# Side-chain swaps in a nanobody against an AraC/XylS-type domain

A helical tyrosine, its broad ring met by the CDR3 loop of a designed nanobody, was the most distinctive residue of the site studied here. It belonged to the target, an HTH araC/xylS-type domain-containing protein from a Bacteroidota bacterium. None of the binders was made or assayed; all structures and binding effects were predictions.

Target sequence: MKPSKHEHDLVLKAIIEHYTSTQFTAQRLAEIIGITEKRLNDICHTHFGKTPARLIQNYRIQRALEYHAEMGEENFNCILVGFDNHRRYVTALKKYRSTLKQ

Starting nanobody: EVQLVESGGGVVQPGGSLRLSCAASGSISGIIIMAWYRQAPGKQRELVALINVDDPTVSADSVKGRFTISRVNAKDTVYLQMNSLRPEDTALYYCYMLRLVNGRHHQYWGQGTLVTVSS

Modelled complex:
């Protein structure tokens, strides 16, 4: 079944509103918008070409880079964007940056 | 324009307590993070404690068990209760809030309130 614009918009809205929570996962995203994880995977693949988890991770990193620019790197803490583990944050950041070098 | 106003700083002896408060100007909506940072002379500013409504509160290891962040329900006010204060807690303490408005995130900083712990 083809994802609707409404479902696409609900996914984006949920990410924008909840990404700062360390408890916000792909499973939680599906629960918030009232769909199955399978349906969420279909939506994210079709509209974004990414898994839900990758989409959330990328959004968190994009916000982190924006906040670094505004507050200065020394003032930033990865918990602000939903990472409760610094090493996972550094790994995610490196991966994100490597995709931009394409 | 949202303005953050801190209060409650001062001079206190080691082992003492202080309560910091931070209020946003007016009644506002969309606050998703409230936090306290501090900056000691010659050091980087560091996160001290943070509230996200969906998560347990977070505190820096150096202050766990001594500092407690809290807020009053439905208010734009955040508190930092500081107990068992030590000289190394001497710093300028800043309030921080992250606000979501119309799909965009906005950061707000207060000007800071000074805490001095000395005998």
């Amino acid at each position: 079944m083809k994802p609707s614009k409404h479902e696409h918009d609900l996914v984006l809205k949920a990410i924008i509103e909840h990404y700062t929570s360390t408890q916000f996962t792909a499973q939680r995203l599906a629960e918030i918008i009232g769909i199955t994880e399978k349906r969420l995977n279909d939506i994210c693949h079709t509209h974004f070409g990414k898994t839900p988890a990758r989409l959330i991770q990328n959004y968190r990193i994009q916000r982190a880079l924006e906040y670094h620019a505004e507050m200065g790197e020394e003032n930033f803490n990865c918990i602000l964007v939903g990472f409760d583990n610094h090493r996972r944050y550094v790994t995610a950041l490196k991966k994100y940056r490597s995709t931009l070098k394409q | 324009e949202v303005q953050l106003v801190e209060s409650g700083g001062g001079v206190v002896q080691p082992g003492g307590s202080l309560r910091l408060s931070c209020a946003a100007s007016g009644s506002i909506s969309g606050i998703i993070i409230m936090a306290w940072y501090r900056q000691a002379p010659g050091k980087q500013r560091e996160l001290v404690a943070l509230i996200n409504v969906d998560d347990p509160t977070v505190s820096a290891d150096s202050v766990k068990g001594r500092f407690t962040i809290s807020r009053v329900n439905a208010k734009d006010t955040v508190y930092l209760q500081m107990n068992s204060l030590r000289p190394e807690d001497t710093a300028l303490y800043y309030c921080y809030m992250l606000r979501l408005v119309n799909g965009r995130h906005h950061q707000y900083w207060g000007q800071g309130t000074l805490v001095t712990v000395s005998s």

That tyrosine, Tyr67, lay on a helical surface of the target that included Tyr59, Glu70 and Met71. The site also took in the target's helical Ile16 and Glu17, a loop from Tyr19 to Thr22, and the nonpolar pair Ile79 and Leu80. The nanobody's framework met another target loop at Glu74, Asn75 and Asn77.

At each step, a script applied one or more swaps to the current lead, the best design up to that point. Numbering ran sequentially along each chain and followed no antibody scheme.

## Step 1: L100G

Leu100 in CDR3 rested against target Ile16 and Glu17. With glycine there, the design came out far behind in the prediction. No reliable binding arrangement emerged, probably because glycine removed the nonpolar contact and loosened the loop.

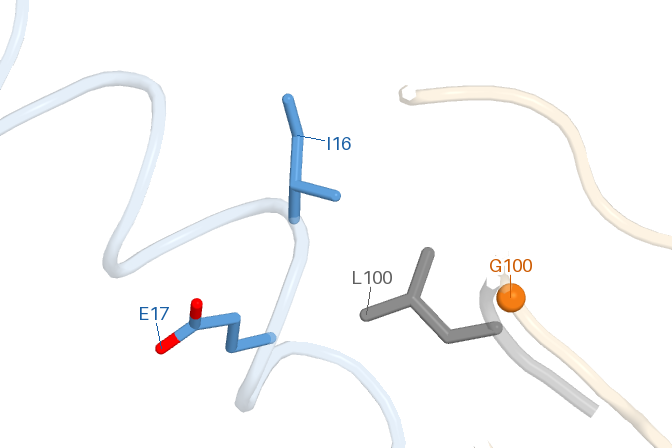
L100G beside target Ile16 and Glu17, with the old side chain in gray, the new in orange and target residues in blue. Here and below, any dashes link polar atoms that lie close in one sampled model; some don't hold up in repeat predictions, and the text doesn't count them.

## Step 2: N52Q, V58P and Q107G

In CDR2, Asn52 hydrogen-bonded to target Thr20 and Val58 grazed target Ile79. Gln107 in CDR3 lay against the target's Tyr67 and bonded to its Glu70. Together, the swaps were predicted to be very damaging. The complex could not be modelled confidently, so blame could not be assigned, although glycine had no side chain to offer target Glu70.

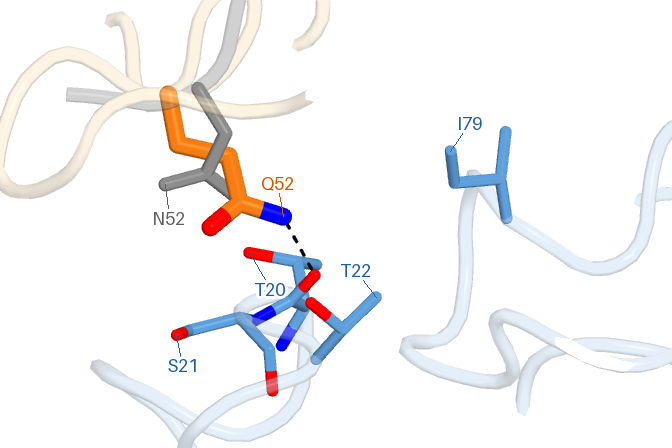
N52Q with target Thr20, Ser21, Thr22 and Ile79.

## Step 3: I32V and D55E

Ile32 in CDR1 brushed target Thr20, while Asp55 in CDR2 hydrogen-bonded to target Ser21 and Thr22. This variant was a much poorer predicted binder. Its placement was uncertain; the longer glutamate may have overshot the loop's polar groups.

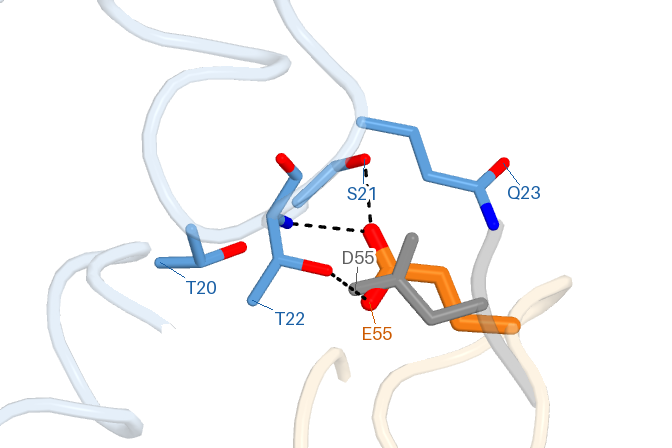
D55E beside the target stretch from Thr20 to Gln23.

## Step 4: N52S, L100S and H105Y

Binder Asn52 held target Thr20, and binder Leu100 covered target Ile16 and Glu17. His105 in CDR3 sat among the target's Tyr19, Tyr59 and Tyr67 and bonded to the backbone of its Ile16. The modelled interaction became far weaker, with no dependable geometry. Given step 1, losing the leucine may have been enough.

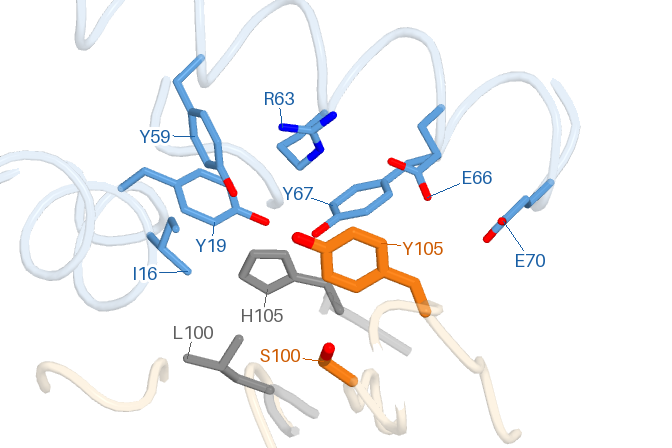
H105Y and L100S with target residues including Ile16, Tyr19, Tyr59 and Tyr67.

## Step 5: D55N and Y96S

Binder Asp55 bonded to target Ser21 and Thr22, and Tyr96 in CDR3 leaned on target Met71 and Leu80. The pair of swaps was predicted to diminish binding sharply. No trustworthy complex resulted. Either the lost charge or the space left by the ring could have been responsible.

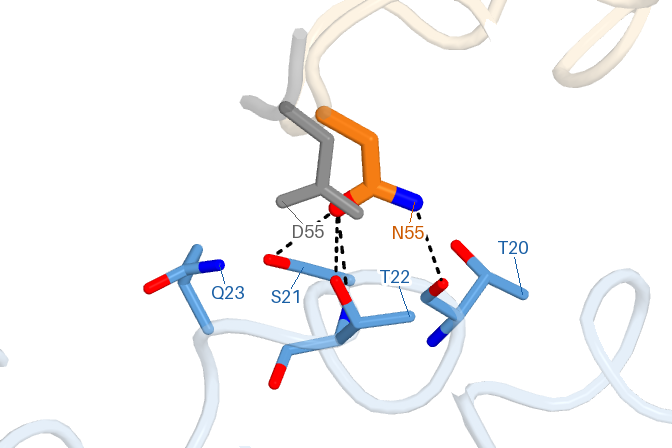
D55N near target Ser21 and Thr22.

## Step 6: I33G and D55P

Ile33 in CDR1 touched target Thr20 and Leu80, and binder Asp55 engaged target Ser21 and Thr22. The design came out behind in the prediction. Gly33 had no stable partner, and Pro55 only skimmed target Ser21 and Gln23. New packing elsewhere, including against target Ile79 and Leu80, apparently failed to offset these losses and reduced CDR3 contact.

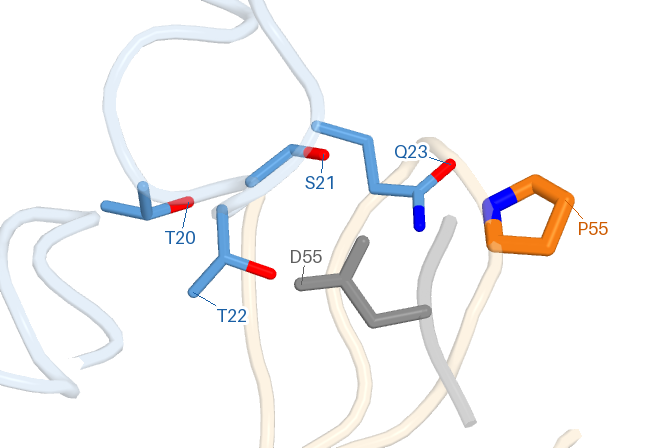
D55P with target Thr20, Ser21, Thr22 and Gln23.

## Step 7: I32L

Binder Ile32 had made only glancing contact with target Thr20. Leucine was predicted to be advantageous and was carried into the current lead. It lightly touched target Glu17, Tyr19 and Thr20. Such faint contacts did not fully explain the gain, though branching farther from the backbone may have eased the fit.

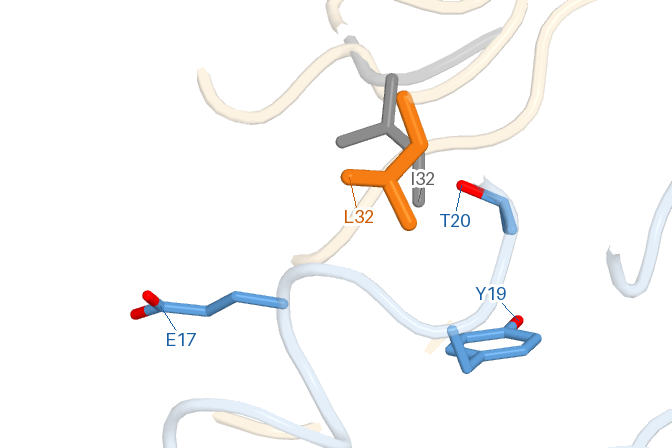
I32L beside target Glu17, Tyr19 and Thr20.

## Step 8: I33P and H105F

Binder Ile33 lay against target Thr20 and Leu80, and binder His105 among the target's tyrosines. Predicted binding fell steeply, and the nanobody could not be placed with confidence. Proline may have distorted CDR1, while phenylalanine lacked histidine's polar ring nitrogens.

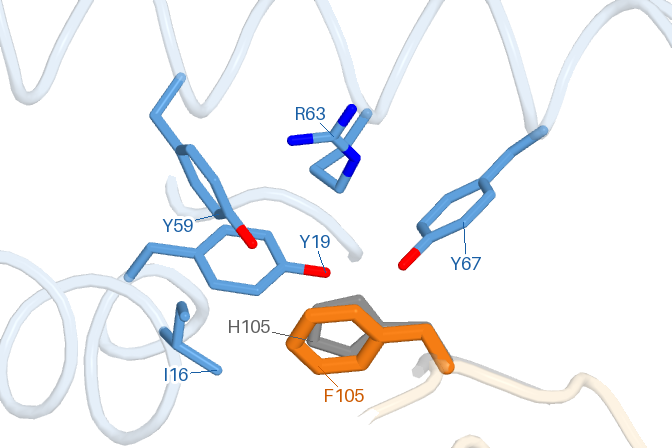
H105F with target Ile16, Tyr19, Tyr59, Arg63 and Tyr67.

## Step 9: L98V, L100N and H105K

Within CDR3, Leu98 met target Tyr67, Leu100 met target Ile16 and Glu17, and His105 occupied the tyrosine cluster. The result was a far poorer predicted binder. Lys105 formed salt bridges with target Glu66 and Glu70 but left target Tyr19 and Tyr59, while Val98 and Asn100 kept only marginal contact. The charge pairs seemingly could not replace close packing.

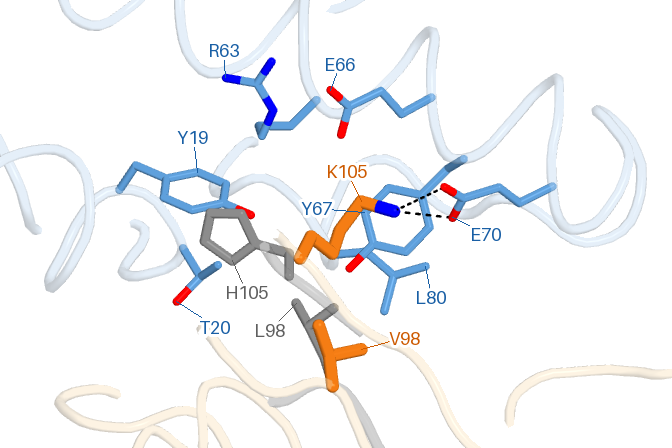
H105K and L98V with target residues including Tyr19, Glu66, Tyr67 and Glu70.

## Step 10: L32F, N52S and Y96R

The binder's Leu32 skimmed target Glu17, Tyr19 and Thr20, its Asn52 bonded to target Thr20, and its Tyr96 covered target Met71 and Leu80. The combination was predicted to be severely damaging. No reliable structure showed why, but a charged arginine plausibly suited those nonpolar neighbours poorly.

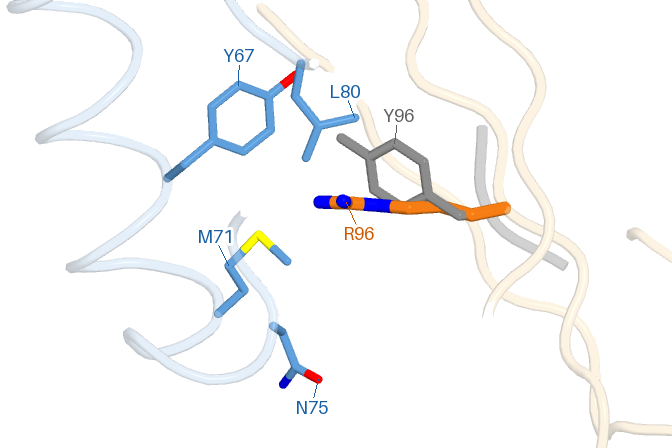
Y96R with target Tyr67, Met71, Asn75 and Leu80.

## Step 11: D54L and Q107V

Asp54 in CDR2 hydrogen-bonded to target His18, and binder Gln107 engaged target Tyr67 and Glu70. The modelled interaction weakened greatly. Leu54 rested on target His18 and Ser21, and Val107 on target Glu70, while binder Leu98 and His105 withdrew from target Tyr67. Offering hydrocarbon to polar groups in place of hydrogen bonds was a likely cost.

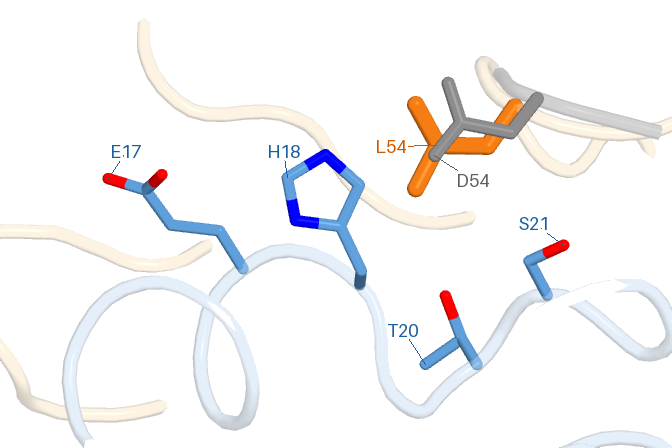
D54L near target Glu17, His18, Thr20 and Ser21.

## Step 12: N52L and L100H

Binder Asn52 bonded to target Thr20, including its backbone, and binder Leu100 lay over target Ile16 and Glu17. This design finished far behind in the prediction, without a credible binding arrangement. Leucine's side chain could not reproduce asparagine's hydrogen bonds, and histidine may have fitted the helix poorly.

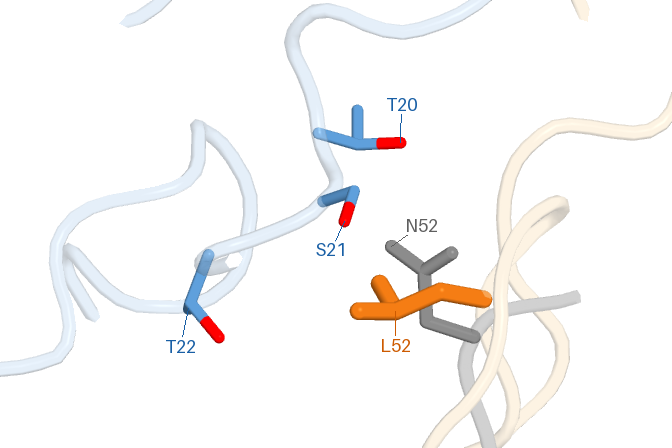
N52L beside target Thr20, Ser21 and Thr22.

## Step 13: I28V

Ile28 in CDR1 had no persistent contact with the target. Valine was predicted to be tolerated, with essentially no change, and the current lead was kept. The new residue was equally detached, which probably explained the indifference.

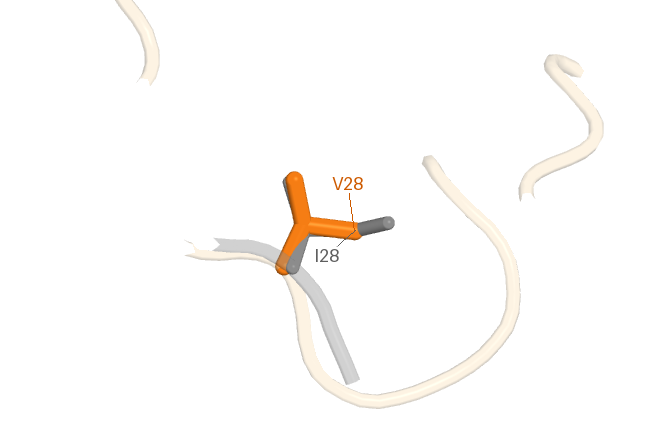
I28V, with no target residue near enough to be drawn.

## Step 14: N52K and Q107H

Binder Asn52 was bonded to target Thr20, while binder Gln107 touched the target's Tyr67 and bonded to its Glu70. The swaps were predicted to boost binding, and both entered the current lead.

Lys52 hydrogen-bonded to the backbones of target Thr20 and Ile79, its length apparently letting it bridge separate parts of the site. His107 preserved glutamine's contacts and added target Met71. Binder His105 gained hydrogen bonds to target Tyr19 and Tyr67, although binder Tyr96 and Trp109 lost some packing. Neither swap could be credited alone, but both retained polar bonding while reaching more of the surface.

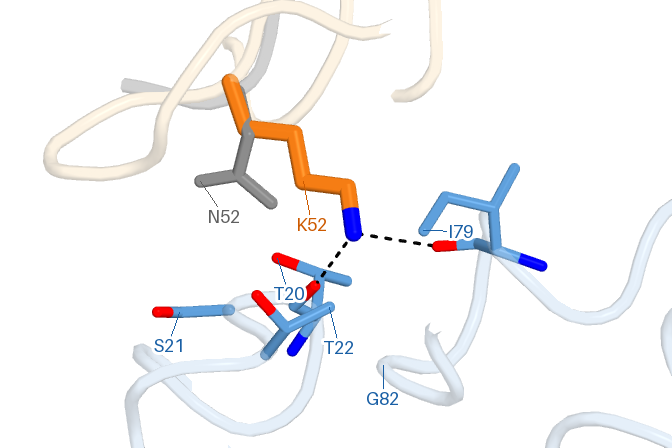
N52K with target Thr20, Ser21, Thr22, Ile79 and Gly82.

## Step 15: P56S

Pro56 in CDR2 only just reached target Gln23. Serine made the nanobody a poorer predicted binder. It had no lasting contact of its own, and neighbouring Asp55 lost its bonds to target Ser21 and the Thr22 backbone, though binder Asp54 picked up target Ser21. Proline's rigidity may have helped to shape the loop.

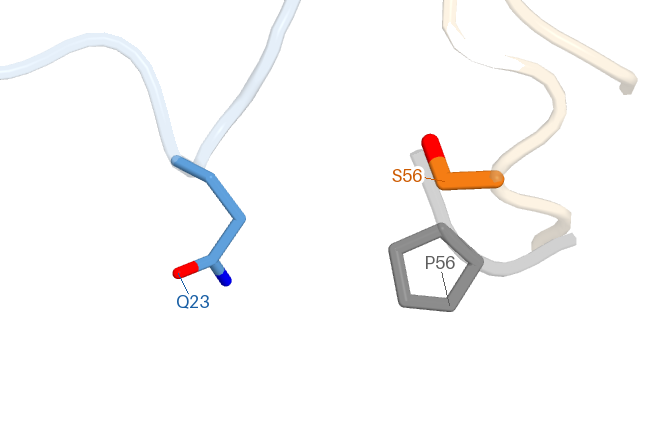
P56S beside target Gln23.

## Step 16: L50F, D54Y and D55P

In CDR2, Leu50 pressed against target Ile79, Asp54 brushed target Ser21 and Gln23, and Asp55 bonded to target Ser21 and Thr22. The modelled interaction became much weaker, and its geometry was unresolved. Crowding by the larger rings and loss of the carboxylates were both plausible causes.

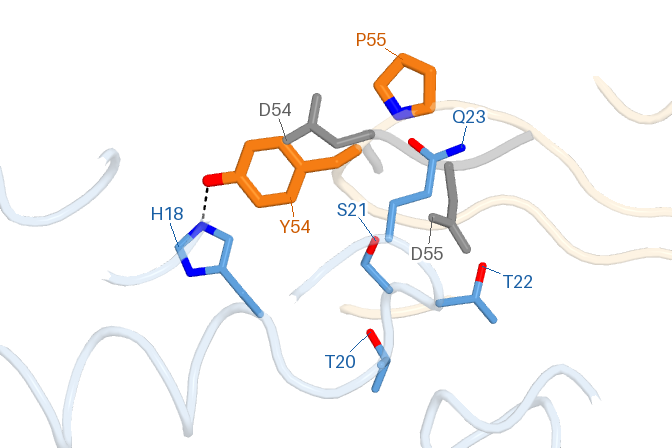
D55P and D54Y with target His18 and Thr20 through Gln23.

## Step 17: P56S, V58Y and G103L

Binder Pro56 grazed target Gln23, binder Val58 rested on target Ile79, and Gly103 in CDR3 had no regular partner. The design came out ahead in the prediction, and all three swaps passed into the current lead.

Tyr58 remained against target Ile79, and Leu103 added packing against target Ile16. Ser56 was again out of contact, with the same shift in CDR2 bonding as in step 15. Since P56S alone had been unfavorable, the gain probably came from V58Y, G103L or both, each of which presented a larger surface to a target isoleucine.

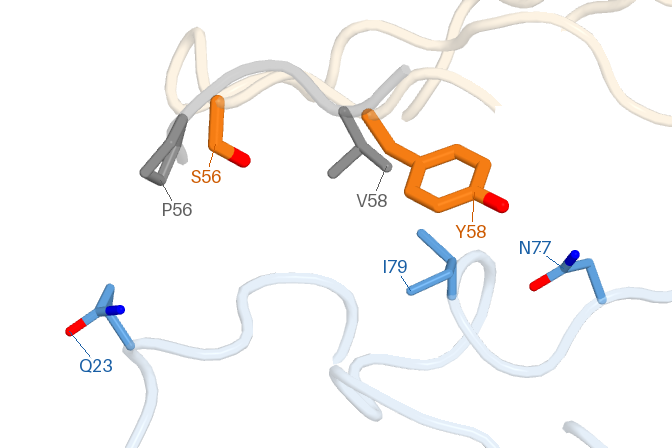
V58Y and P56S with target Gln23, Asn77 and Ile79.

## Step 18: I33M, D54R and H105M

The binder's Ile33 touched target Thr20 and Leu80, its Asp54 bonded to target Ser21, and its His105 bonded to target Tyr19 and Tyr67. These swaps were predicted to diminish binding greatly. Met33 kept the same partners, but Arg54 merely brushed target Glu17 and His18, and Met105 lay against target Tyr19 and Arg63 without hydrogen bonding. Binder His107 also lost its bond to target Glu70, suggesting that a disrupted polar network underlay the decline.

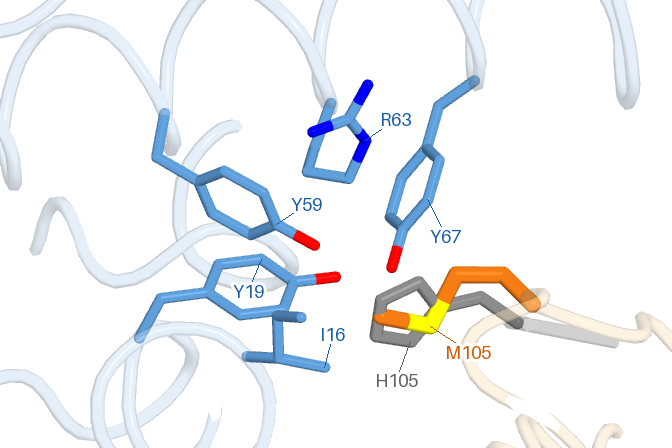
H105M among target Ile16, Tyr19, Tyr59, Arg63 and Tyr67.

## Step 19: L32N and H105G

Binder Leu32 now leaned on target Thr20, and binder His105 filled the tyrosine cluster. A much poorer predicted binder resulted. Asn32 made no consistent contact, Gly105 scarcely reached target Tyr67, and binder Leu100 came away from target Ile16 and Glu17. Emptying the cluster may have unsettled the adjoining part of CDR3.

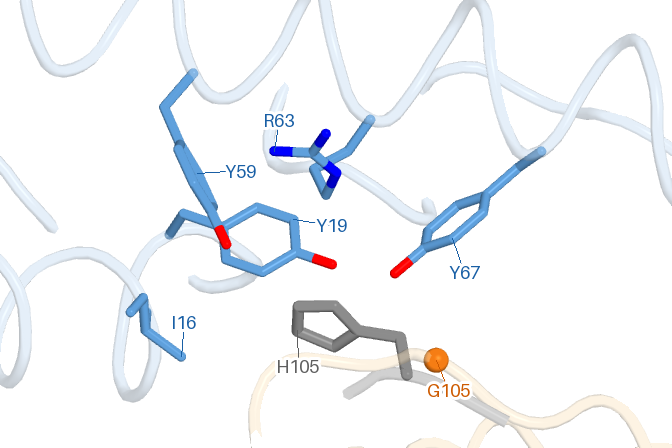
H105G with target residues including Tyr19, Tyr59 and Tyr67.

## The design carrying I32L, N52K, P56S, V58Y, G103L and Q107H

The lead from step 17 was the best overall. It was a far better predicted binder than the starting nanobody, and its interface was modelled with confidence.

Final nanobody: EVQLVESGGGVVQPGGSLRLSCAASGSISGILIMAWYRQAPGKQRELVALIKVDDSTYSADSVKGRFTISRVNAKDTVYLQMNSLRPEDTALYYCYMLRLVNLRHHHYWGQGTLVTVSS

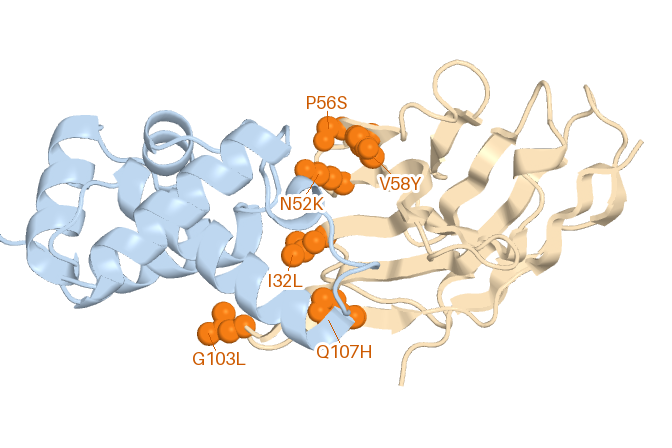
The whole final complex, with the target in pale blue, the binder in pale orange and side chains that differ from the start as orange spheres.

## What the predictions favored

In CDR3, the predictions favored histidine at binder position 105, where a compact polar ring could both pack among the target's tyrosines and hydrogen-bond to them. Every design that replaced it fared far worse, though always alongside other swaps. Binder position 107 appeared to suit a side chain that could touch target Tyr67 while bonding to target Glu70.

Nonpolar packing surrounded these contacts. Binder Leu100, whose importance had support from a single swap, covered target Ile16 together with binder Leu103. The binder's Leu50 and Tyr58 met target Ile79, while its Ile33, Tyr96 and Leu98 met target Leu80, Met71 and Tyr67, respectively. Leucine was preferred to isoleucine at binder position 32, and framework residues held the target loop around Asn75.

Facing target Thr20 and Ser21, the predictions favored hydrogen-bonding groups: a long donor such as lysine at binder position 52, and an aspartate at 54 or 55. They disfavored combinations that shrank the packing residues, exchanged hydrogen-bonding side chains for nonpolar ones, or introduced proline at the interface. Even new salt bridges did not rescue a design that had given up its close CDR3 fit.